Designing a minibinder against a bacterial deaminase-reductase domain protein

The target was a bifunctional deaminase-reductase C-terminal domain-containing protein from Micrococcales.

Target sequence: MMLRRVVPVAGGELDIEHPDARRTLLDWYTPHSPEHVRLTLVSTLDGRAAGGDGTSESLTSSIDRMVLGVIRQHADVVLVGAETVRREGLRRPRRAALAIVTASGDLRGHRLSAAEGRTSPVIVLTTEAGAERAADAVPDSAIEALATGPDGRIPAAAILAALRSRGLVGIAAEGGPALAAQLLAADLVDELCLTVMPRLGGPDLPVLGDGAAPVTPLTARQLLVDDAGAQYGRWSLRP

Starting binder sequence: MTAEELLDFLEEIFEKNLSNKEIKELKEKKDKYSGLKNFTIKQKKGVIIFKKKGTGRAIWINRKNLEFYKKALEKLIKEE

The two are predicted to dock like this:
Amino acid sequence: MMLRRVVPVAGGELDIEHPDARRTLLDWYTPHSPEHVRLTLVSTLDGRAAGGDGTSESLTSSIDRMVLGVIRQHADVVLVGAETVRREGLRRPRRAALAIVTASGDLRGHRLSAAEGRTSPVIVLTTEAGAERAADAVPDSAIEALATGPDGRIPAAAILAALRSRGLVGIAAEGGPALAAQLLAADLVDELCLTVMPRLGGPDLPVLGDGAAPVTPLTARQLLVDDAGAQYGRWSLRP
Amino acid sequence: MTAEELLDFLEEIFEKNLSNKEIKELKEKKDKYSGLKNFTIKQKKGVIIFKKKGTGRAIWINRKNLEFYKKALEKLIKEE
């Protein structure tokens, strides 16, 4: 299975089965700065965030998982919404911290048990109302209560400030769609790392959230294509 | 207030398993803790709840990996 880098021109290629494949891919995903916000998502060609089973797991591939892994390796923290934790059965990252945003503190159905042999820190960014529920659900997590804005949501800027105050400055935001939309609307994303799978259809769950959004020009920092026609873009939101 | 003074405060609460009354007394007895006047600090089930009064802001601290919370606490105290 070959992975071809078509942007930049003469960008090389990679045999995914080669022992050095991951090292090459890690280099190709070097962020512009150790301090960064990268939004990392997978979608269908028509922009849906989930496959037929309602999860992104049925949509991803082994190559997409390797891409996710190298993006995470460059990050200090993986940032997700609570719905992703409940829906996807997320586990702790191997090395990066995990930050979960949940105003309600509702993490029922999570699979973040320390008994799985992973010890990366879990941070729960919640509210006073949700803090006890979050503490009950993930007893060894670091819980921070934050103020909500007029819409009842924790503001995106407050989320990032809480992470940065802990020295967590390389941020890999992995969704879901509501968190992705919130970060984009606040102009807090430096780079969109989007995998587009060669599929149509699935649940009506737009990968970047609902509603109107401003037209936002992007610069293609990197475009990869695999033999199955999946596309792996690094899109800069900075001039 | 220094990072060492803050850690000493938290470690005393954990080591002695101080009640909420004892935590309040500790905070008020020593001048070096005067920077905590705007905070409610309580222990519940081995977790310290470090709340900035009137703001909805709080940090819940367990003893495991106490250094992980240090910068976040320092910033919260300085955001007066």

All structures and effects on binding described here came from computer prediction, and none from laboratory measurement.

Round 1 made the substitutions V47->R and I59->F in the starting binder. Predicted binding far surpassed that of the starting design. On the binder's second strand, V47 had made no lasting contact, whereas arginine lay against target A135 and hydrogen-bonded to the backbone of P139 and S141. Its long side chain, rich in hydrogen-bond donors, probably suited this target loop. On the third strand, F59 rested on target E144 as isoleucine had. Binder K45 also gained salt bridges to target E132 and D136. Both substitutions were kept in the parent, meaning the best design so far.

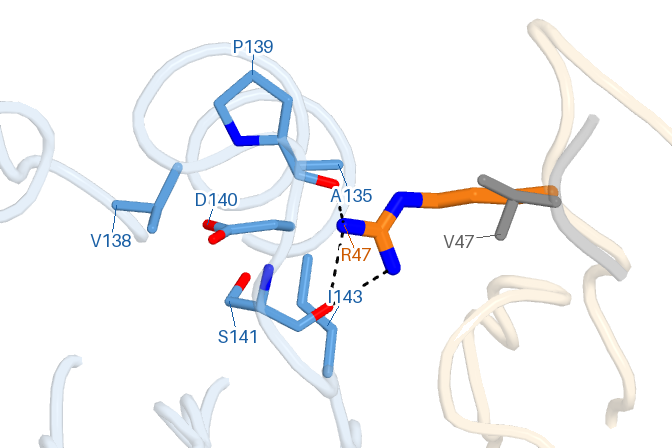
V47->R (old side chain gray, new one orange) is shown with target A135, P139, S141 and nearby residues (blue). The close-ups each come from a single predicted structure, whose polar contacts are dashed; the discussion ignores those that don't recur across predictions.

Round 2 tried K44->P and R47->L. The complex was predicted to hold together far less tightly than the parent's. Proline on the binder's first strand gave up the lysine's salt bridge to target E132, while leucine only grazed A135 and could not donate the arginine's hydrogen bonds to the loop. Either loss could have mattered, and proline also fits poorly in most strands. The parent was retained.

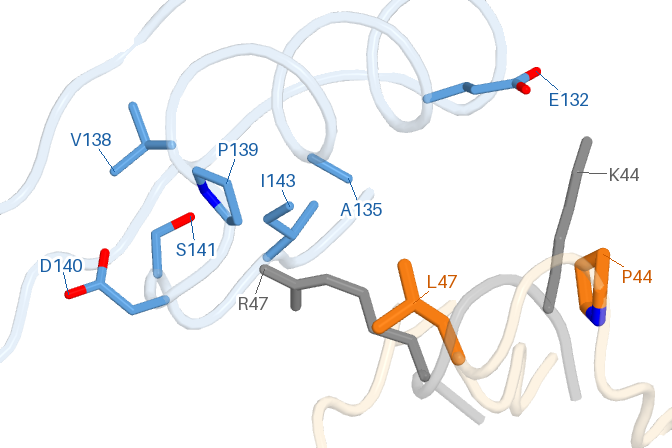
R47->L and K44->P are shown with target E132, A135, P139 and S141.

Round 3 introduced R57->W and N65->R. The modelled grip on the target loosened greatly. In the parent, R57 on the third strand lay against target L146, and N65 in the third helix brushed D140. The variant could not be placed reliably on the target, so there were no new contacts to explain the result. Neither substitution was kept.

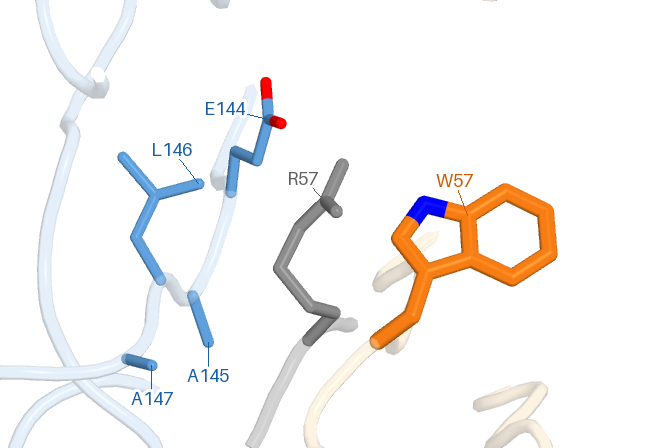
R57->W is shown near target E144 to A147, with the variant laid onto the parent's pose.

Round 4 combined F59->M, W60->F and N62->Q. The mutant was expected to bind about as avidly as the parent. Methionine took over the contact with target E144. On the same strand, F60 lost the tryptophan's contact with target E132 but kept those with A131 and I143, including the backbone hydrogen bond to I143. In the following binder loop, Q62 hydrogen-bonded to the backbone of target P139 instead of D140 and S141. These conservative changes seemed tolerable as a set, but the parent stayed.

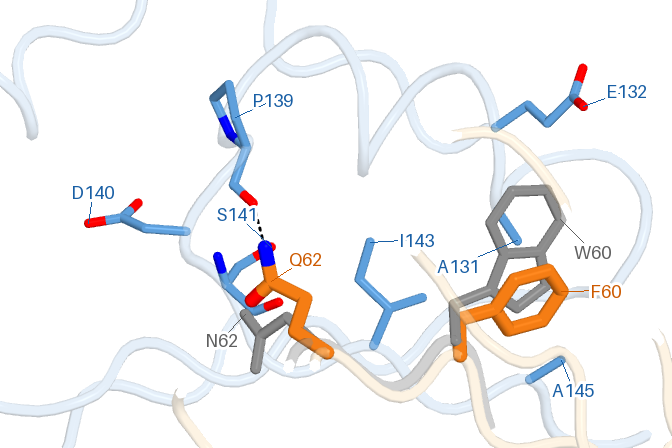
W60->F and N62->Q are shown with target A131, E132, I143 and P139 to S141.

Round 5 tested N62->L and L66->I. Computed binding surpassed that of the parent. Leucine gave up the asparagine's hydrogen bonds to the backbone of target D140 and S141 and simply leaned on D140. Position 66, in the third helix, had no persistent target contact before or after. The contacts did not account for the gain, though they suggested that hydrogen bonds from position 62 were dispensable. Both substitutions were carried forward.

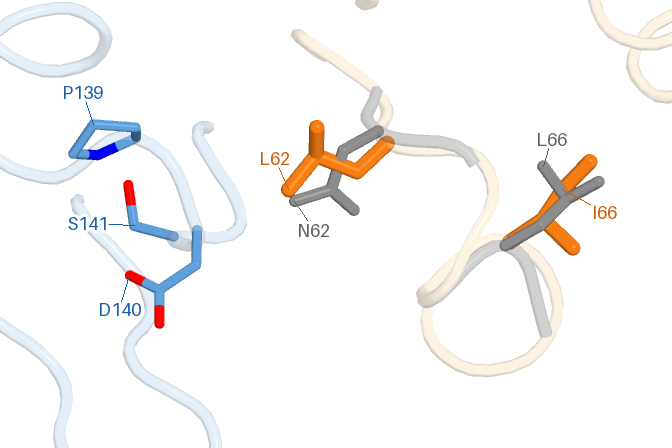
N62->L and L66->I are shown with target P139, D140 and S141.

Round 6 brought in L7->I, E11->L and Y69->H. The predicted complex was much tighter than the parent's. In the third helix, H69 stayed against target A142 but hydrogen-bonded to R166, where tyrosine had bonded to the backbone of I143. Binder R47 gained a hydrogen bond to the backbone of target V138, and binder N65 settled against A142. The smaller ring may have allowed a closer fit. Positions 7 and 11, in the first helix, stayed clear of the target but could have acted through the binder's fold, so the credit could not be divided. All three entered the parent.

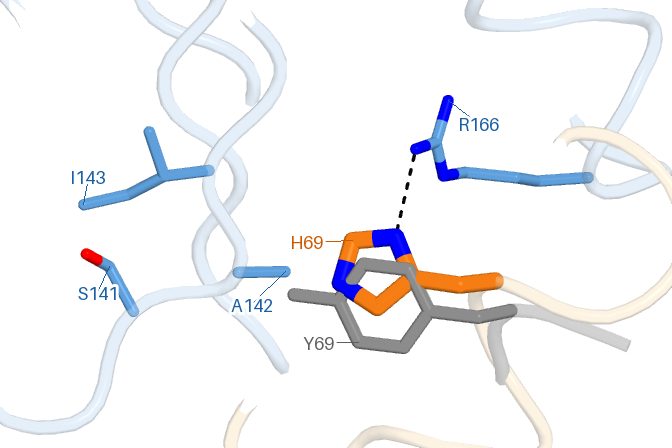
Y69->H is shown with target S141, A142, I143 and R166.

Round 7 paired R47->G with F68->Q. The computed grip became far looser. Glycine lost all that the arginine had provided, both the packing against target A135 and I143 and the hydrogen bonds to the loop. In the third helix, F68 had covered target I123, A142, R166 and L168, whereas glutamine touched A142 and formed a backbone hydrogen bond with R166. A polar amide was probably a poor match for this largely hydrophobic patch. The parent was unchanged.

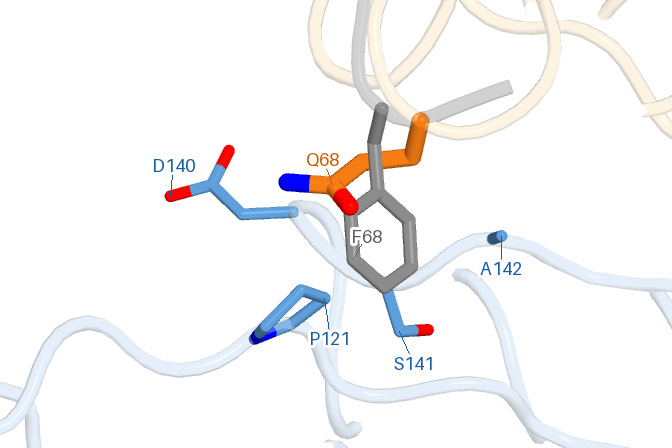
F68->Q is shown with target P121, D140, S141 and A142, with the old binder laid onto the new pose.

Round 8 made A58->V and H69->F. The mutant was expected to bind far less avidly than the parent. On the third strand, V58 kept the alanine's backbone hydrogen bond to target A145 and added packing against E128 and A145. F69 lay against target A142 and R166 but could not form the histidine's hydrogen bond, and binder R47 lost its hold on target V138 and I143. The extra bulk may have shifted the binder's seating. Both substitutions were dropped.

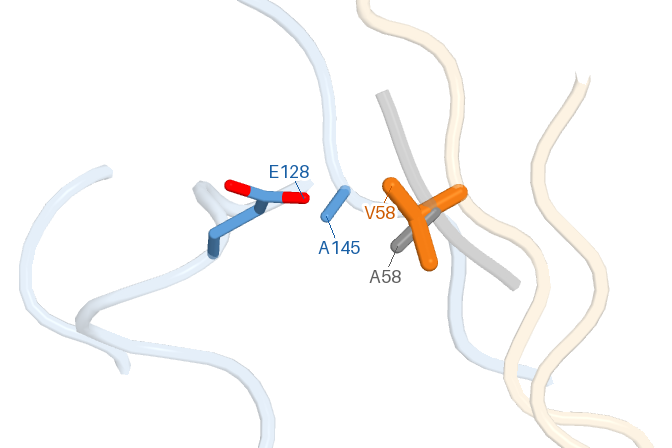
A58->V is shown with target E128 and A145.

Round 9 combined R47->F, I49->V and A58->L. Predicted binding trailed far behind the parent's. No trustworthy placement on the target emerged. Phenylalanine could not have supplied the arginine's hydrogen bonds, and leucine put bulk where the binder's strand paired with target A145, while I49 on the second strand had had no regular target contact. The cause remained uncertain, and the parent stood.

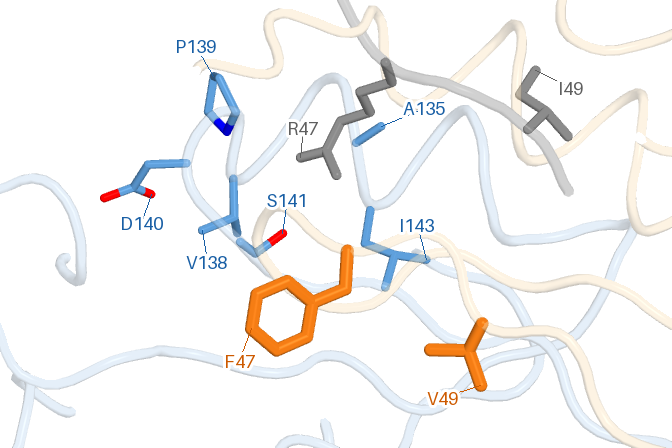
R47->F and I49->V are shown near target A135, V138 to S141 and I143, with the variant laid onto the parent's pose.

Round 10 tried K45->Y and F68->Y. The modelled complex was much weaker than the parent's. In the loop after the binder's first strand, Y45 touched target E132 and A135 and hydrogen-bonded to E132, but the salt bridges to E132 and D136 were gone, as was that from binder K44. Y68 left the patch around target I123 and L168 and rested on P121. As with glutamine, a polar group seemed unwelcome on that patch, though the lost charge could equally have been responsible. Neither change was kept.

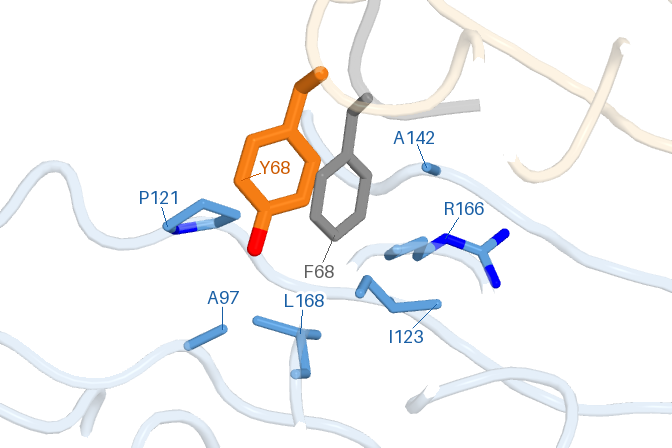
F68->Y is shown with target P121, I123, A142, R166 and L168.

Round 11 introduced R47->N and F59->E. The predicted grip slackened sharply. The variant had no dependable bound position, so any explanation was tentative. Asparagine was probably too short to reach the target loop as arginine did, and glutamate put a negative charge where F59 had rested on the acidic target E144. The parent remained in place.

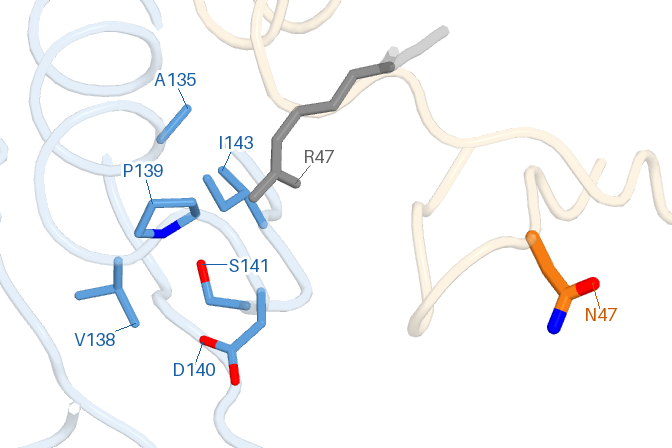
R47->N is shown near target A135, V138 to S141 and I143, with the variant laid onto the parent's pose.

Round 12 tested R47->F and W60->Y. The mutant was expected to bind less avidly than the parent. F47 kept contact with target A135 but lost I143 and the loop hydrogen bonds. Y60 held on to target A131 and I143 but no longer reached E132 or A135. Since a smaller ring at position 60 had been tolerated in round 4, losing the arginine was the likelier cause. The substitutions were discarded.

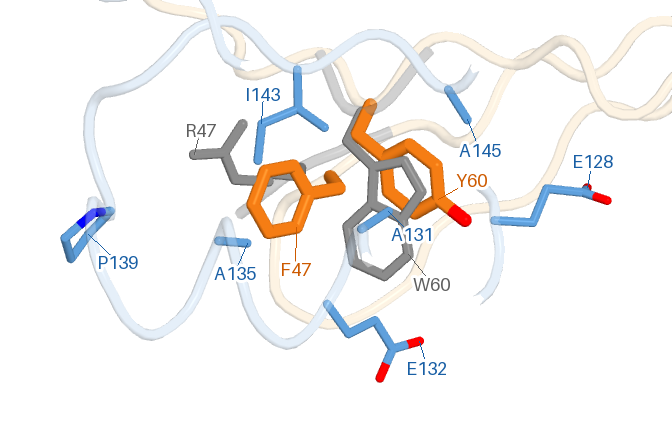
W60->Y and R47->F are shown with target A131, E132, A135, P139 and I143.

Round 13 paired K45->F with K71->Q. Computed binding fell well short of the parent's. F45 lay against target E132 but could form no salt bridge with it or with D136. In the third helix, Q71 rested on target S165, which the lysine had only skimmed. Together with round 10, this suggested that an aromatic ring could not replace a positive charge beside this acidic target helix. The parent was kept.

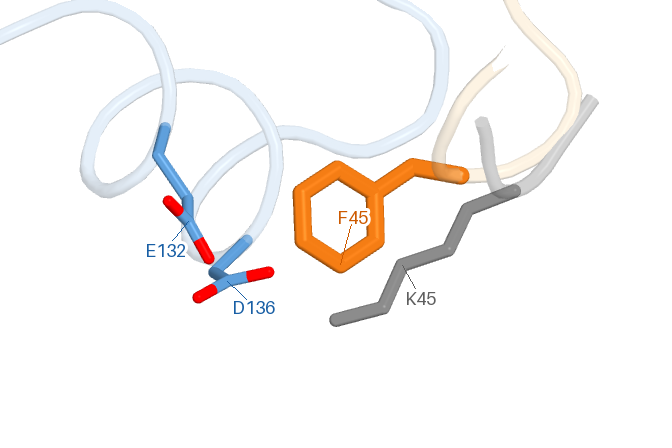
K45->F is shown with target E132 and D136.

Round 14 made K51->R and A58->F. The complex was predicted to be far less tight than the parent's. On the second strand, R51 preserved the salt bridge to target E128 but not the lysine's packing against it. F58 pressed against target E128, A131 and A145, while binder R47 lost contact with target I143 and binder R57 with L146. A larger residue at position 58 again appeared to add local contact at its neighbors' expense. Neither substitution was retained.

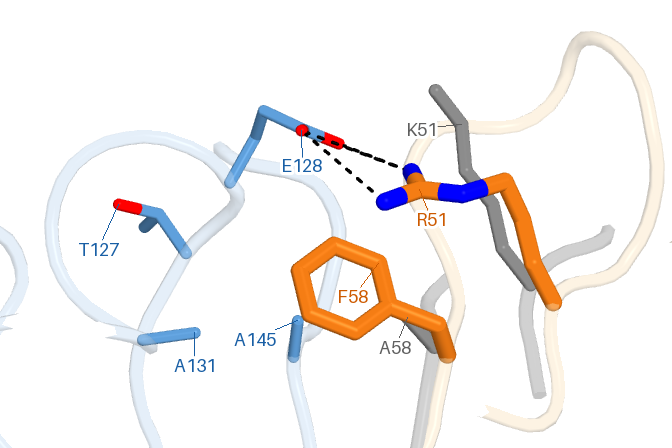
A58->F and K51->R are shown with target E128, A131 and A145.

Round 15 combined R47->V, R57->K and I77->L. The modelled grip weakened markedly. Valine, the original residue at position 47, again failed to engage the target, and binder K45 lost its salt bridges to target E132 and D136, mirroring round 1. K57 only brushed target A145, whereas arginine had formed a salt bridge with E144 and lain against L146, so charge alone did not preserve those contacts. Position 77, in the third helix, stayed off the interface. The parent was unchanged.

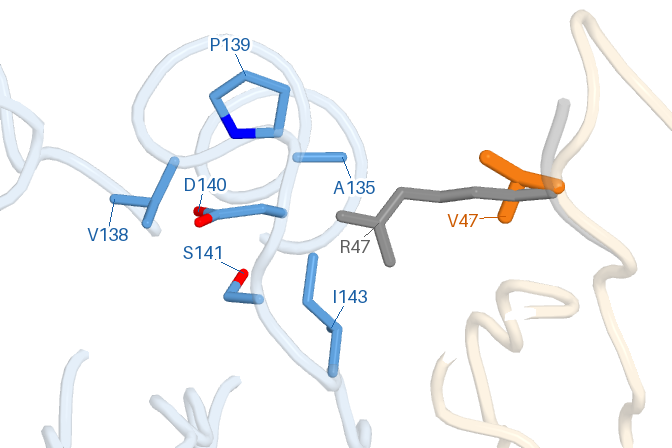
R47->V is shown with target A135, V138 to S141 and I143.

Round 16 tried L62->Y and K75->R. The mutant was expected to bind much less avidly than the parent. Leucine had sat against target D140, but tyrosine only grazed P139 and D140, and binder K64 and R47 lost contact with target D140 and I143, respectively. In the third helix, R75 leaned on target S165, where lysine had just reached A161. The ring may have been too bulky beside the target loop, though its effect was not isolated. Both changes were dropped.

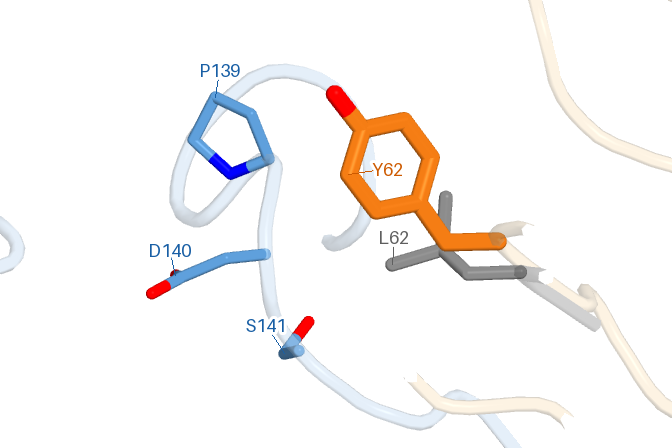
L62->Y is shown with target P139, D140 and S141.

Round 17 introduced G56->I and A58->I. Predicted binding lagged far behind the parent's. In the loop before the binder's third strand, I56 rested on target A147, which glycine had only skimmed. I58 kept the backbone hydrogen bond to target A145 and packed against E128 and A145, but binder K51 lost both its packing and its salt bridge with E128. The branched side chains may have crowded the lysine out. The parent was retained.

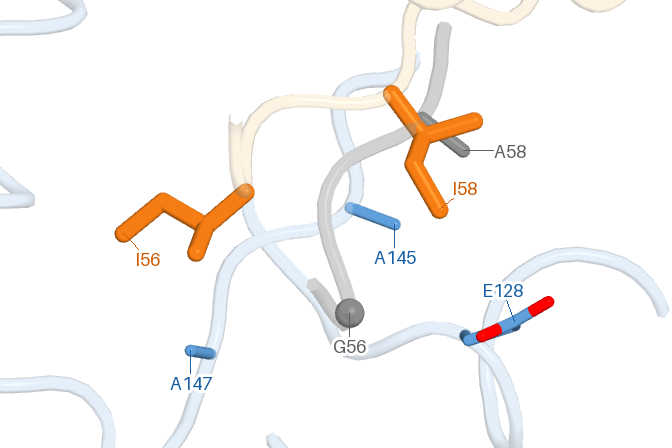
A58->I and G56->I are shown with target E128, A145 and A147.

The best design overall came from round 6 and carried L7->I, E11->L, V47->R, I59->F, N62->L, L66->I and Y69->H. It was predicted to bind far better than the starting design, with a confidently modelled interface.

Final binder sequence: MTAEELIDFLLEIFEKNLSNKEIKELKEKKDKYSGLKNFTIKQKKGRIIFKKKGTGRAFWILRKNIEFHKKALEKLIKEE

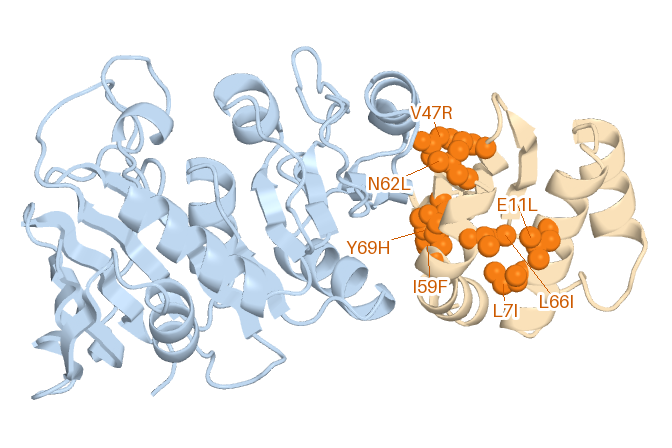
The whole final complex is shown with the target in pale blue, the binder in pale orange and the side chains that differ from the start as orange spheres.

The predictions favored a binder whose third strand paired with the target's, through backbone hydrogen bonds from binder A58 to target A145 and from binder W60 to target I143. Position 60 suited an aromatic ring and position 59 a hydrophobic side chain, while position 58 did best as alanine. Positive charges were favored opposite the target's acidic residues: binder K44 and K45 at E132 and D136, K51 at E128, and R57 at E144. Binder R47 reached the backbone of the target loop from V138 to S141, and every variant that replaced it fared worse. Binder L62 rested on target D140, F68 covered the patch around I123 and L168, and H69 hydrogen-bonded to R166.

The predictions argued against losing R47 or the lysines facing the acidic helix, enlarging position 58, and placing polar groups at position 68 or an acid at position 59. Added hydrophobic contact was not enough when it came with the loss of nearby salt bridges or hydrogen bonds. Because substitutions were always made in groups, these preferences were inferences, best supported at binder positions 47 and 58, where the same pattern recurred.